# Tuning a nanobody against a bacterial DUF6915 protein

The starting design was a nanobody that sat against a short stretch of its target, a bacterial DUF6915 domain-containing protein, where a helix gives way to strands and loops.

Target sequence: MHPFHHARSSAKQFGGKWRDYIEIHNWFDLTKGNFADVRHRAMRHHAEGIFWCEEKFGVVIMNSAGHEMPTRLIGEQHVREDCGFIPSMQRWLLSMRVDDWMIKMPEETKPIYKELMKE

Starting nanobody: QVQLQESGGGLVQAGGSLRLSCAASGSTIKYALSGWYRQAPGKEREFVAAINQNDRINYADSVKGRFTISRDNAKNTVYLQMNSLKPEDTAVYYCAVRDRTGINQRYWGQGTQVTVSS

Modelled complex:
């Protein structure tokens, strides 16, 4: 979903105008510039990413209608709209294959380690 | 005890400018959501402008482009620069601060009168 559609959804859900929310939604999707594939979402579309959003924008913002908005609600909305739920960062990482370059150990132990990680 | 003291109100001609100040004590505005509200006679109090601890600023549509909120953390003071004033801006202006470090309570100043003559 494009950040503009998220921002319009925020305005419909929380009041105010879409411009009140667009910068937060752009921030979640900015990683698309690093990786033009849906997997760019692994960088910010999770519970920890919502916490980072609060650190960047503040835990509360004011919309143009004068409503105090918990930033967490805006972040949760974005992630749910794109993912259907709020995964943890661990949930994303557990979908990754473990490749040899991720592991620095003697070559003879690598097959044993990989077999253990399967179980 | 949190105390908010507004100043800078007065009488001004339409098209003129005023700068409101809100000096805070008992709360550190660096960590707070600070804002300005106004109430004209016979009307509900309405939002004007706010600034949060990360310098995120929002304005009511009726004042956007004419008013500027700012903050000086060293002086623990919030400002409202009001330009291109109109008779419909006539109201009592209130400073408000939401302090997150305690009970998460909003505190209000006593208000300062702004009157814009046509």
């Amino acid at each position: 979903m494009h950040p503009f559609h998220h921002a319009r959804s925020s305005a419909k859900q929380f009041g105010g105008k879409w411009r009140d929310y667009i910068e937060i939604h752009n921030w979640f999707d900015l990683t698309k510039g690093n990786f033009a594939d849906v997997r760019h979402r692994a960088m910010r579309h999770h519970a920890e990413g919502i916490f980072w959003c609060e650190e960047k924008f503040g835990v509360v913002i004011m919309n143009s209608a004068g409503h105090e908005m918990p930033t967490r609600l805006i972040g949760e909305q974005h992630v749910r709209e794109d993912c259907g739920f709020i995964p943890s960062m661990q949930r994303w990482l557990l979908s990754m294959r473990v490749d040899d370059w991720m592991i620095k150990m003697p070559e003879e132990t690598k097959p044993i380690y990989k077999e253990l990680m399967k179980e | 005890q949190v105390q908010l003291q507004e100043s800078g109100g007065g009488l001004v001609q339409a098209g003129g400018s005023l700068r409101l100040s809100c000096a805070a004590s008992g709360s550190t505005i660096k960590y707070a959501l600070s804002g300005w509200y106004r109430q004209a006679p016979g009307k509900e109090r309405e939002f004007v402008a706010a600034i949060n601890q990360n310098d995120r600023i929002n304005y009511a549509d009726s004042v956007k482009g004419r008013f500027t909120i700012s903050r000086d953390n060293a002086k623990n003071t919030v400002y409202l620069q009001m330009n291109s004033l109109k008779p419909e801006d006539t109201a009592v202006y209130y400073c408000a601060v939401r302090d997150r470090t305690g009970i998460n309570q909003r505190y209000w100043g006593q208000g300062t009168q702004v009157t814009v003559s046509s």

Residues are numbered sequentially along each chain, without an antibody scheme. The nanobody's CDR2 hydrogen-bonded to the target backbone through Asn52, Asn54 and Asn58, while its Phe47 and Ala50 rested on target Met62. From CDR3, Arg98 and Arg106 formed salt bridges with target Glu68.

Nothing here was made or tested, so all structures and binding effects are computed predictions. Each step mutated the template, meaning the best nanobody so far, and was compared with it.

## Step 1: asparagine 54 to methionine

Asn54 hydrogen-bonded to the backbone of target Glu55 and Lys56 and lay against Phe57 and Gly58. With methionine introduced, the predicted interaction weakened. No reliable pose emerged, perhaps because methionine cannot donate those hydrogen bonds.

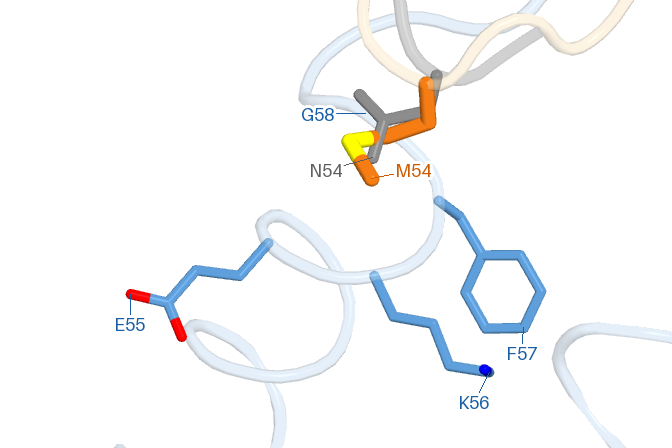
Asparagine 54 (old, gray) to methionine (new, orange), with target Glu55, Lys56, Phe57 and Gly58 (blue). Throughout, dashed lines are the polar contacts of just the one model drawn; the text counts only contacts that most of the models share.

## Step 2: asparagine 58 to lysine

Asn58 bonded to the backbone of target Met62 and touched Asn63. The modelled interface with lysine was plausibly less stable. The nanobody's placement became uncertain, and a long, charged side chain may poorly replace a compact amide here.

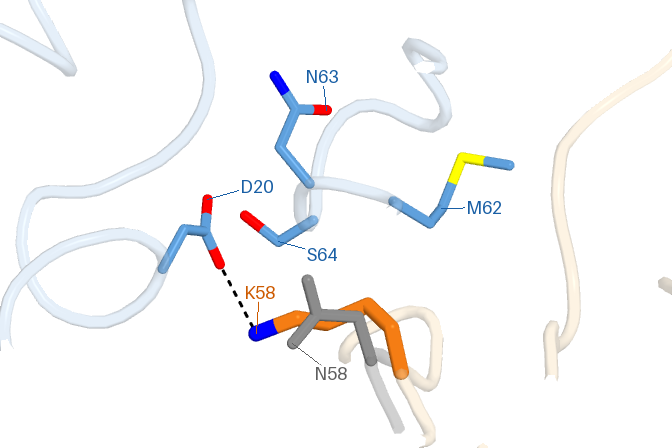
Asparagine 58 to lysine, with target Asp20, Met62, Asn63 and Ser64.

## Step 3: alanine 50 to methionine

Ala50, in CDR2, sat against target Met62. Methionine here gave a looser predicted binder than the template. It had no dependable pose, suggesting little room for a larger side chain.

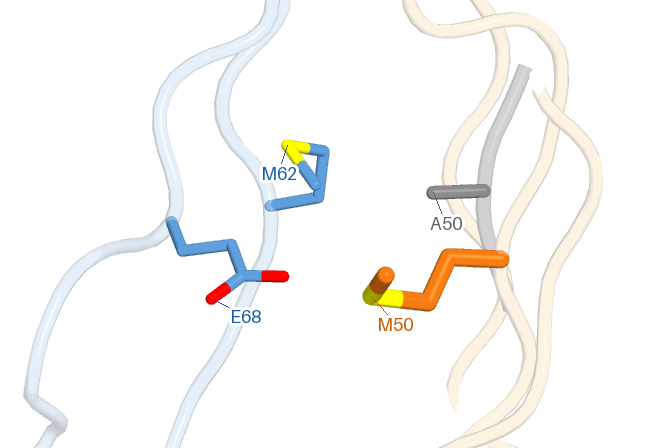
Alanine 50 to methionine, with target Met62 and Glu68.

## Step 4: glutamine 53 to tyrosine

Gln53, also in CDR2, only grazed target Gly58, Val59 and Val60. The bottom line on tyrosine was poorer predicted binding. The complex was left unresolved, possibly because a rigid ring crowded the interface's edge.

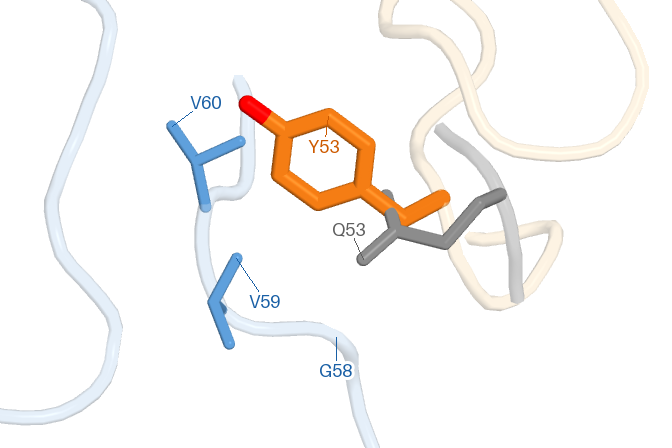
Glutamine 53 to tyrosine, overlaid on the template's pose, with target Gly58, Val59 and Val60.

## Step 5: leucine 33 to glutamine

Leu33, in CDR1, leaned on target Val60 and Glu68. Once glutamine replaced it, the computed interaction weakened. No clear pose was found, and a polar amide probably suits this spot less than leucine's hydrocarbon.

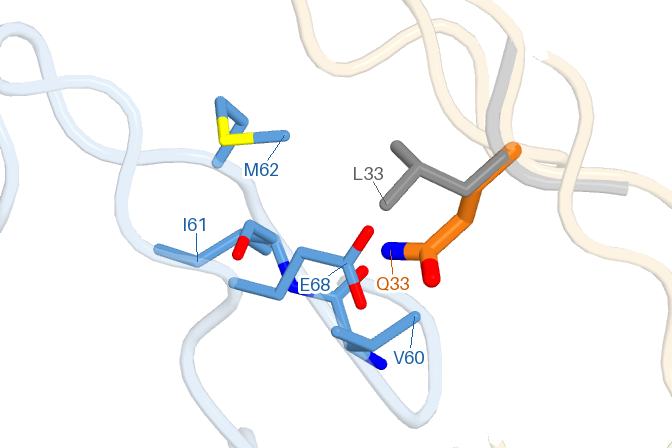
Leucine 33 to glutamine, overlaid on the template's pose, with target Val60, Ile61, Met62 and Glu68.

## Step 6: asparagine 54 to serine

Asn54 still held the backbone of target Glu55 and Lys56. With serine, the predicted interface was plausibly less stable. The pose was uncertain; serine can donate a hydrogen bond but may be too short to reach.

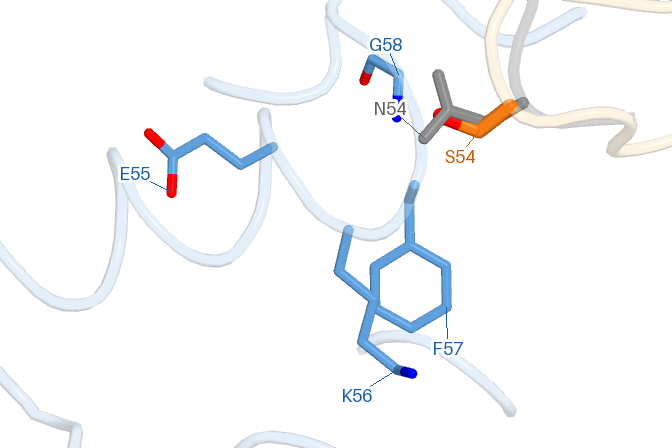
Asparagine 54 to serine, with target Glu55, Lys56, Phe57 and Gly58.

## Step 7: tyrosine 59 to isoleucine

Tyr59, at the end of CDR2, just brushed target Ser64. The isoleucine variant was predicted to bind more loosely than the template. It lacked a trustworthy pose, which so faint a contact does not explain.

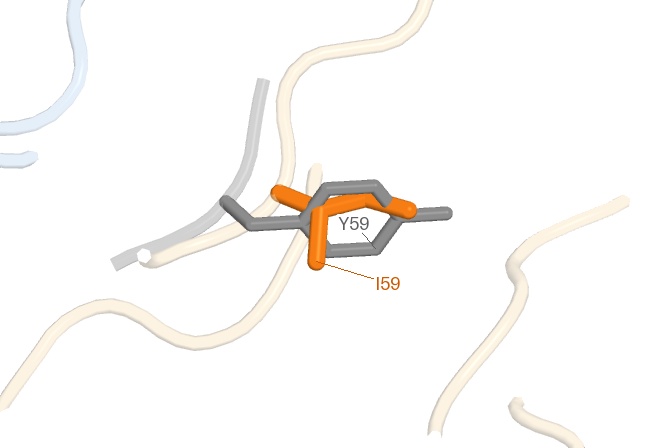
Tyrosine 59 to isoleucine, with no target residue near enough to draw.

## Step 8: arginine 98 to threonine

Arg98 lay against target Glu68 and formed a salt bridge with it. For threonine, the verdict was improved predicted binding, and this became the template.

Thr98 still touched Glu68, now with a hydrogen bond, and the nanobody's Asn58 gained contact with target Ser64. With Arg106 already supplying a positive charge, a smaller residue may have let the surfaces settle together.

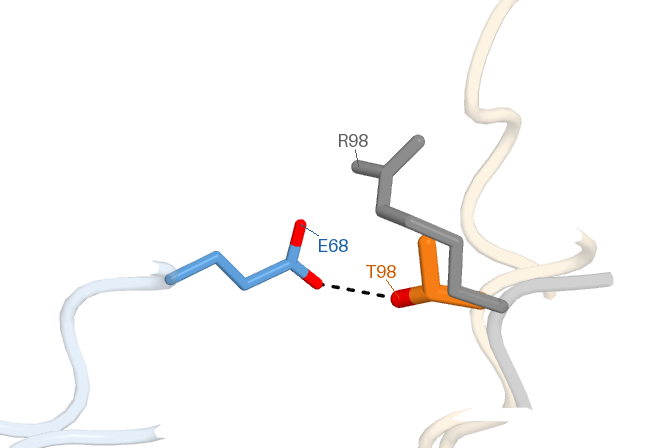
Arginine 98 to threonine, with target Glu68.

## Step 9: arginine 56 to valine

Arg56, in CDR2, formed a salt bridge with target Glu23 and rested on Phe57. Once valine was introduced, the predicted interaction strengthened, and the mutation was carried forward.

Val56 gave up the salt bridge but nestled against both Phe57 and Ile61 of the target. Nearby, the nanobody's Asn54 gained contact with target Lys56, although its Leu33 left target Val60. Covering a hydrophobic patch was probably worth more than the charge pair.

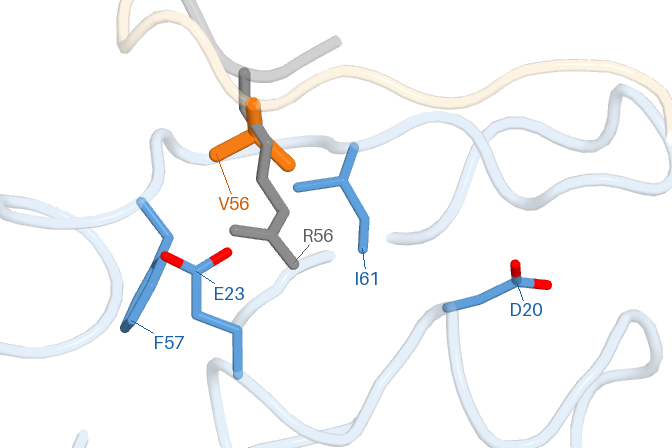
Arginine 56 to valine, with target Asp20, Glu23, Phe57 and Ile61.

## Step 10: asparagine 104 to arginine

Asn104, in CDR3, had no lasting contact with the target. The modelled interface with arginine was plausibly more stable, so this variant became the template.

Arg104 formed a salt bridge with target Glu68, while the hydrogen bond from Thr98 disappeared. Given step 8, where a positive charge comes from seems to matter.

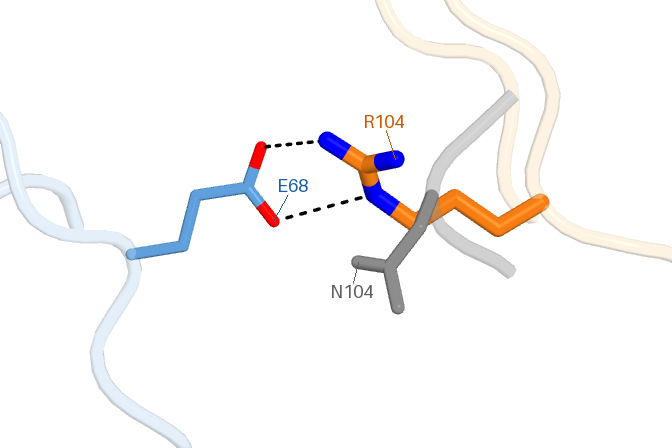
Asparagine 104 to arginine, with the earlier binder overlaid on the new pose and target Glu68 shown.

## Step 11: tyrosine 31 to glycine

Tyr31, in CDR1, made no consistent target contact. The glycine variant was predicted to bind about as tightly as the template, which stayed in place. Glycine made no steady contact either, so the ring was apparently dispensable.

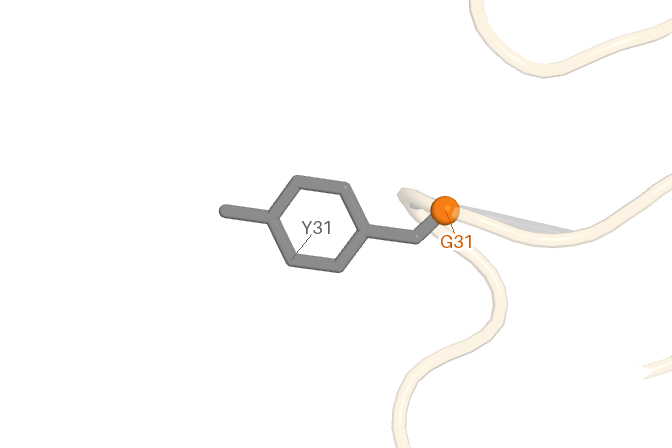
Tyrosine 31 to glycine, with no target residue near enough to draw.

## Step 12: glutamine 53 to serine

In this template, Gln53 had no steady hold on the target. Serine left predicted binding essentially unaffected and was not adopted. It too stayed clear, though Thr98 regained its bond to target Glu68. This position may tolerate a small side chain better than tyrosine's bulk.

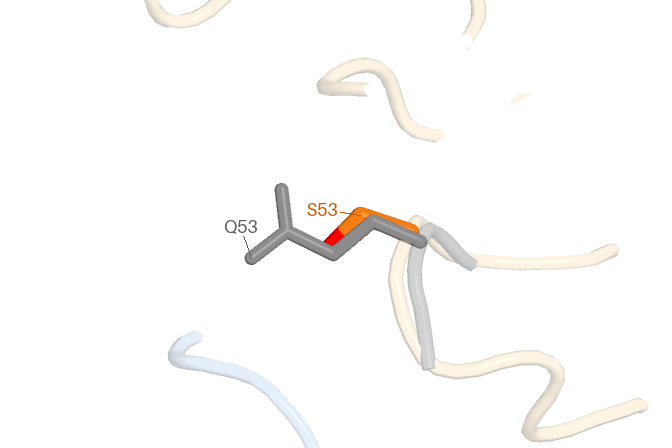
Glutamine 53 to serine, with no target residue near enough to draw.

## Step 13: arginine 106 to leucine

Arg106 formed a salt bridge with target Glu68. With leucine introduced, the predicted interaction weakened sharply. No credible pose remained, suggesting that Arg104 could not make up for the lost charge pair.

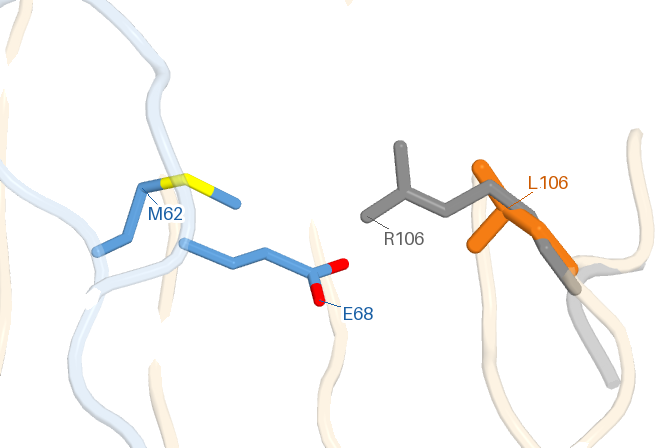
Arginine 106 to leucine, overlaid on the template's pose, with target Met62 and Glu68.

## Step 14: tyrosine 59 to arginine

Tyr59 still only skimmed target Ser64. The computed interface with arginine was plausibly as stable as before, and the template stood. Arg59 made the same faint contact, leaving it unclear why isoleucine had fared worse in an earlier template.

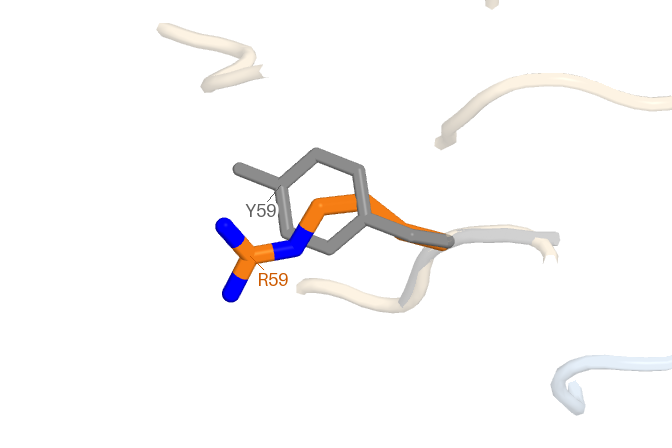
Tyrosine 59 to arginine, with no target residue near enough to draw.

## Step 15: asparagine 52 to phenylalanine

Asn52 hydrogen-bonded to the backbone of target Phe57 and Val60. Phenylalanine gave a far looser predicted binder than the template. It found no settled pose, probably because the ring adds bulk and cannot make those bonds.

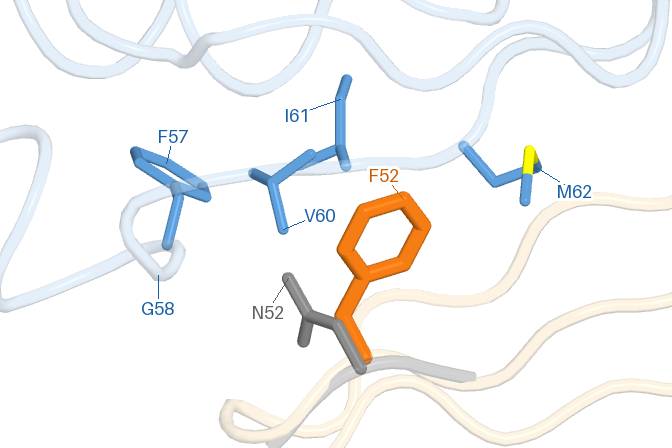
Asparagine 52 to phenylalanine, overlaid on the template's pose, with target Phe57, Gly58, Val60, Ile61 and Met62.

## Step 16: leucine 33 to proline

Leu33 now rested on target Met62 and Glu68. The upshot of proline was much poorer predicted binding.

Pro33 lost Met62 and scarcely reached Glu68. A new contact between the nanobody's Phe47 and target Ala65 did not compensate, nor did Thr98's restored hydrogen bond. Like glutamine, proline probably fails to supply leucine's hydrophobic reach, and it may also strain the backbone.

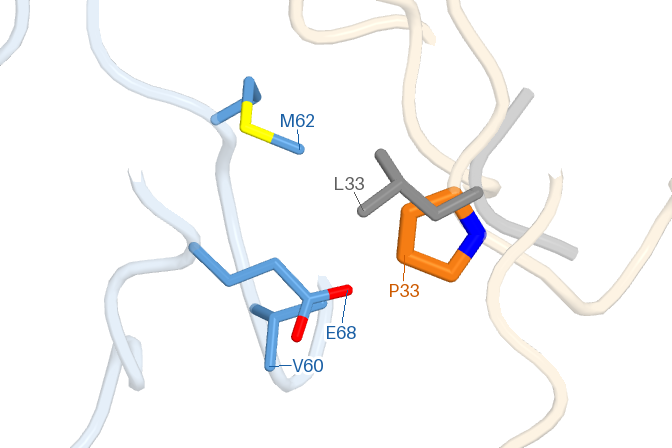
Leucine 33 to proline, with target Val60, Met62 and Glu68.

## Step 17: asparagine 54 to glutamine

Asn54 now bonded to the backbone of target Glu55, Lys56 and Gly58, and touched Phe57. With glutamine introduced, the predicted interaction persisted about unaltered, so the template was retained.

Gln54 kept the packing and the Glu55 bond but lost the bonds to Lys56 and Gly58, while Thr98 again bonded to target Glu68. An amide may be what matters here, although methionine and serine were tried in an earlier template.

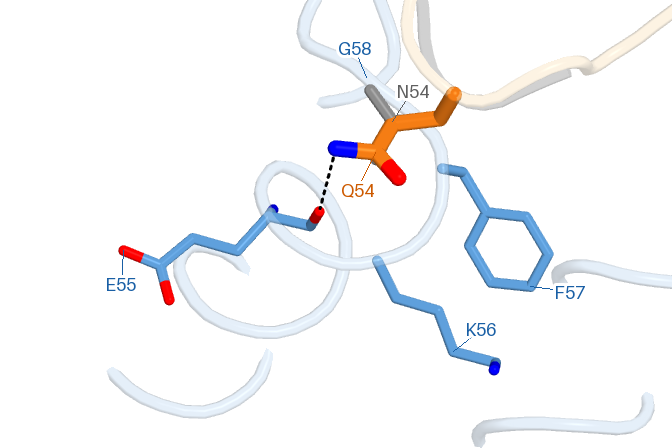
Asparagine 54 to glutamine, with target Glu55, Lys56, Phe57 and Gly58.

## Step 18: valine 56 to arginine

Val56 sat against target Phe57 and Ile61. The modelled interface with arginine restored was plausibly less stable. Arg56 recovered the salt bridge to target Glu23 but lost Ile61, supporting the inference that hydrophobic fit counts for more here.

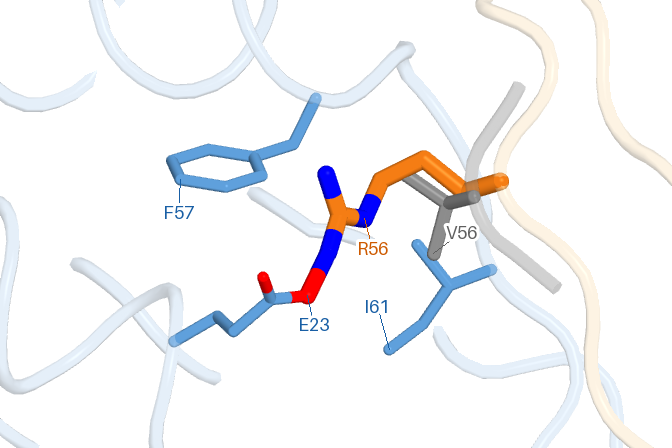
Valine 56 to arginine, with target Glu23, Phe57 and Ile61.

## Step 19: asparagine 52 to arginine

Asn52 still held the backbone of target Phe57 and Val60. The arginine variant was predicted to bind far more loosely than the template. Its pose was unresolved. Arginine can donate hydrogen bonds but, like phenylalanine, is probably too large for this site.

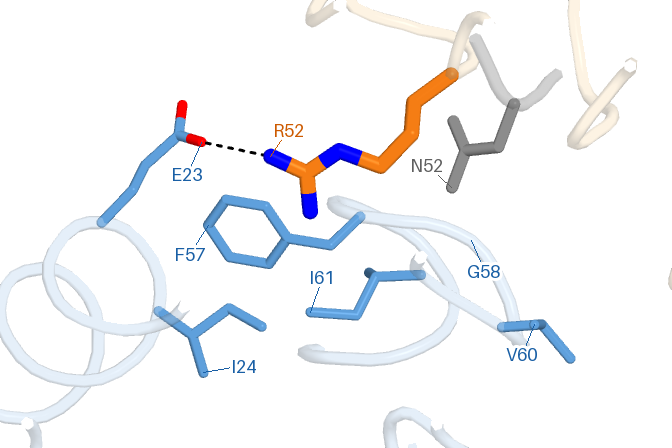
Asparagine 52 to arginine, overlaid on the template's pose, with target Glu23, Ile24, Phe57, Gly58, Val60 and Ile61.

## What this target wants

The best design came from step 10 and combined arginine 98 to threonine, arginine 56 to valine and asparagine 104 to arginine. It had a confidently modelled interface and was predicted to bind far better than the start.

Final nanobody: QVQLQESGGGLVQAGGSLRLSCAASGSTIKYALSGWYRQAPGKEREFVAAINQNDVINYADSVKGRFTISRDNAKNTVYLQMNSLKPEDTAVYYCAVTDRTGIRQRYWGQGTQVTVSS

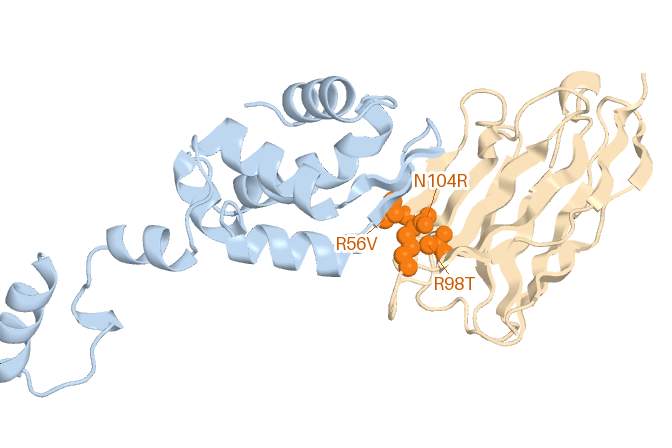
The final complex, with the target in pale blue, the nanobody in pale orange and the mutated side chains as orange spheres.

The predictions favor amides facing the target backbone from Glu55 to Met62: asparagine at nanobody positions 52 and 58, and asparagine or glutamine at 54. They favor hydrophobic residues around target Met62, with Leu33, a small Ala50 and the never-mutated Phe47, and valine at 56 against target Phe57 and Ile61. Target Glu68 appears best served by nanobody Arg104 and Arg106, joined in the final model by Arg100, with a smaller threonine at 98.

They argue against bulky replacements at nanobody positions 50, 52 and 53, lysine at 58, glutamine or proline at 33, isoleucine at 59, and losing the amide at 54 or the charge at 106. Nor do they reward every salt bridge: at 56 and 98, a compact, uncharged side chain was favored over arginine.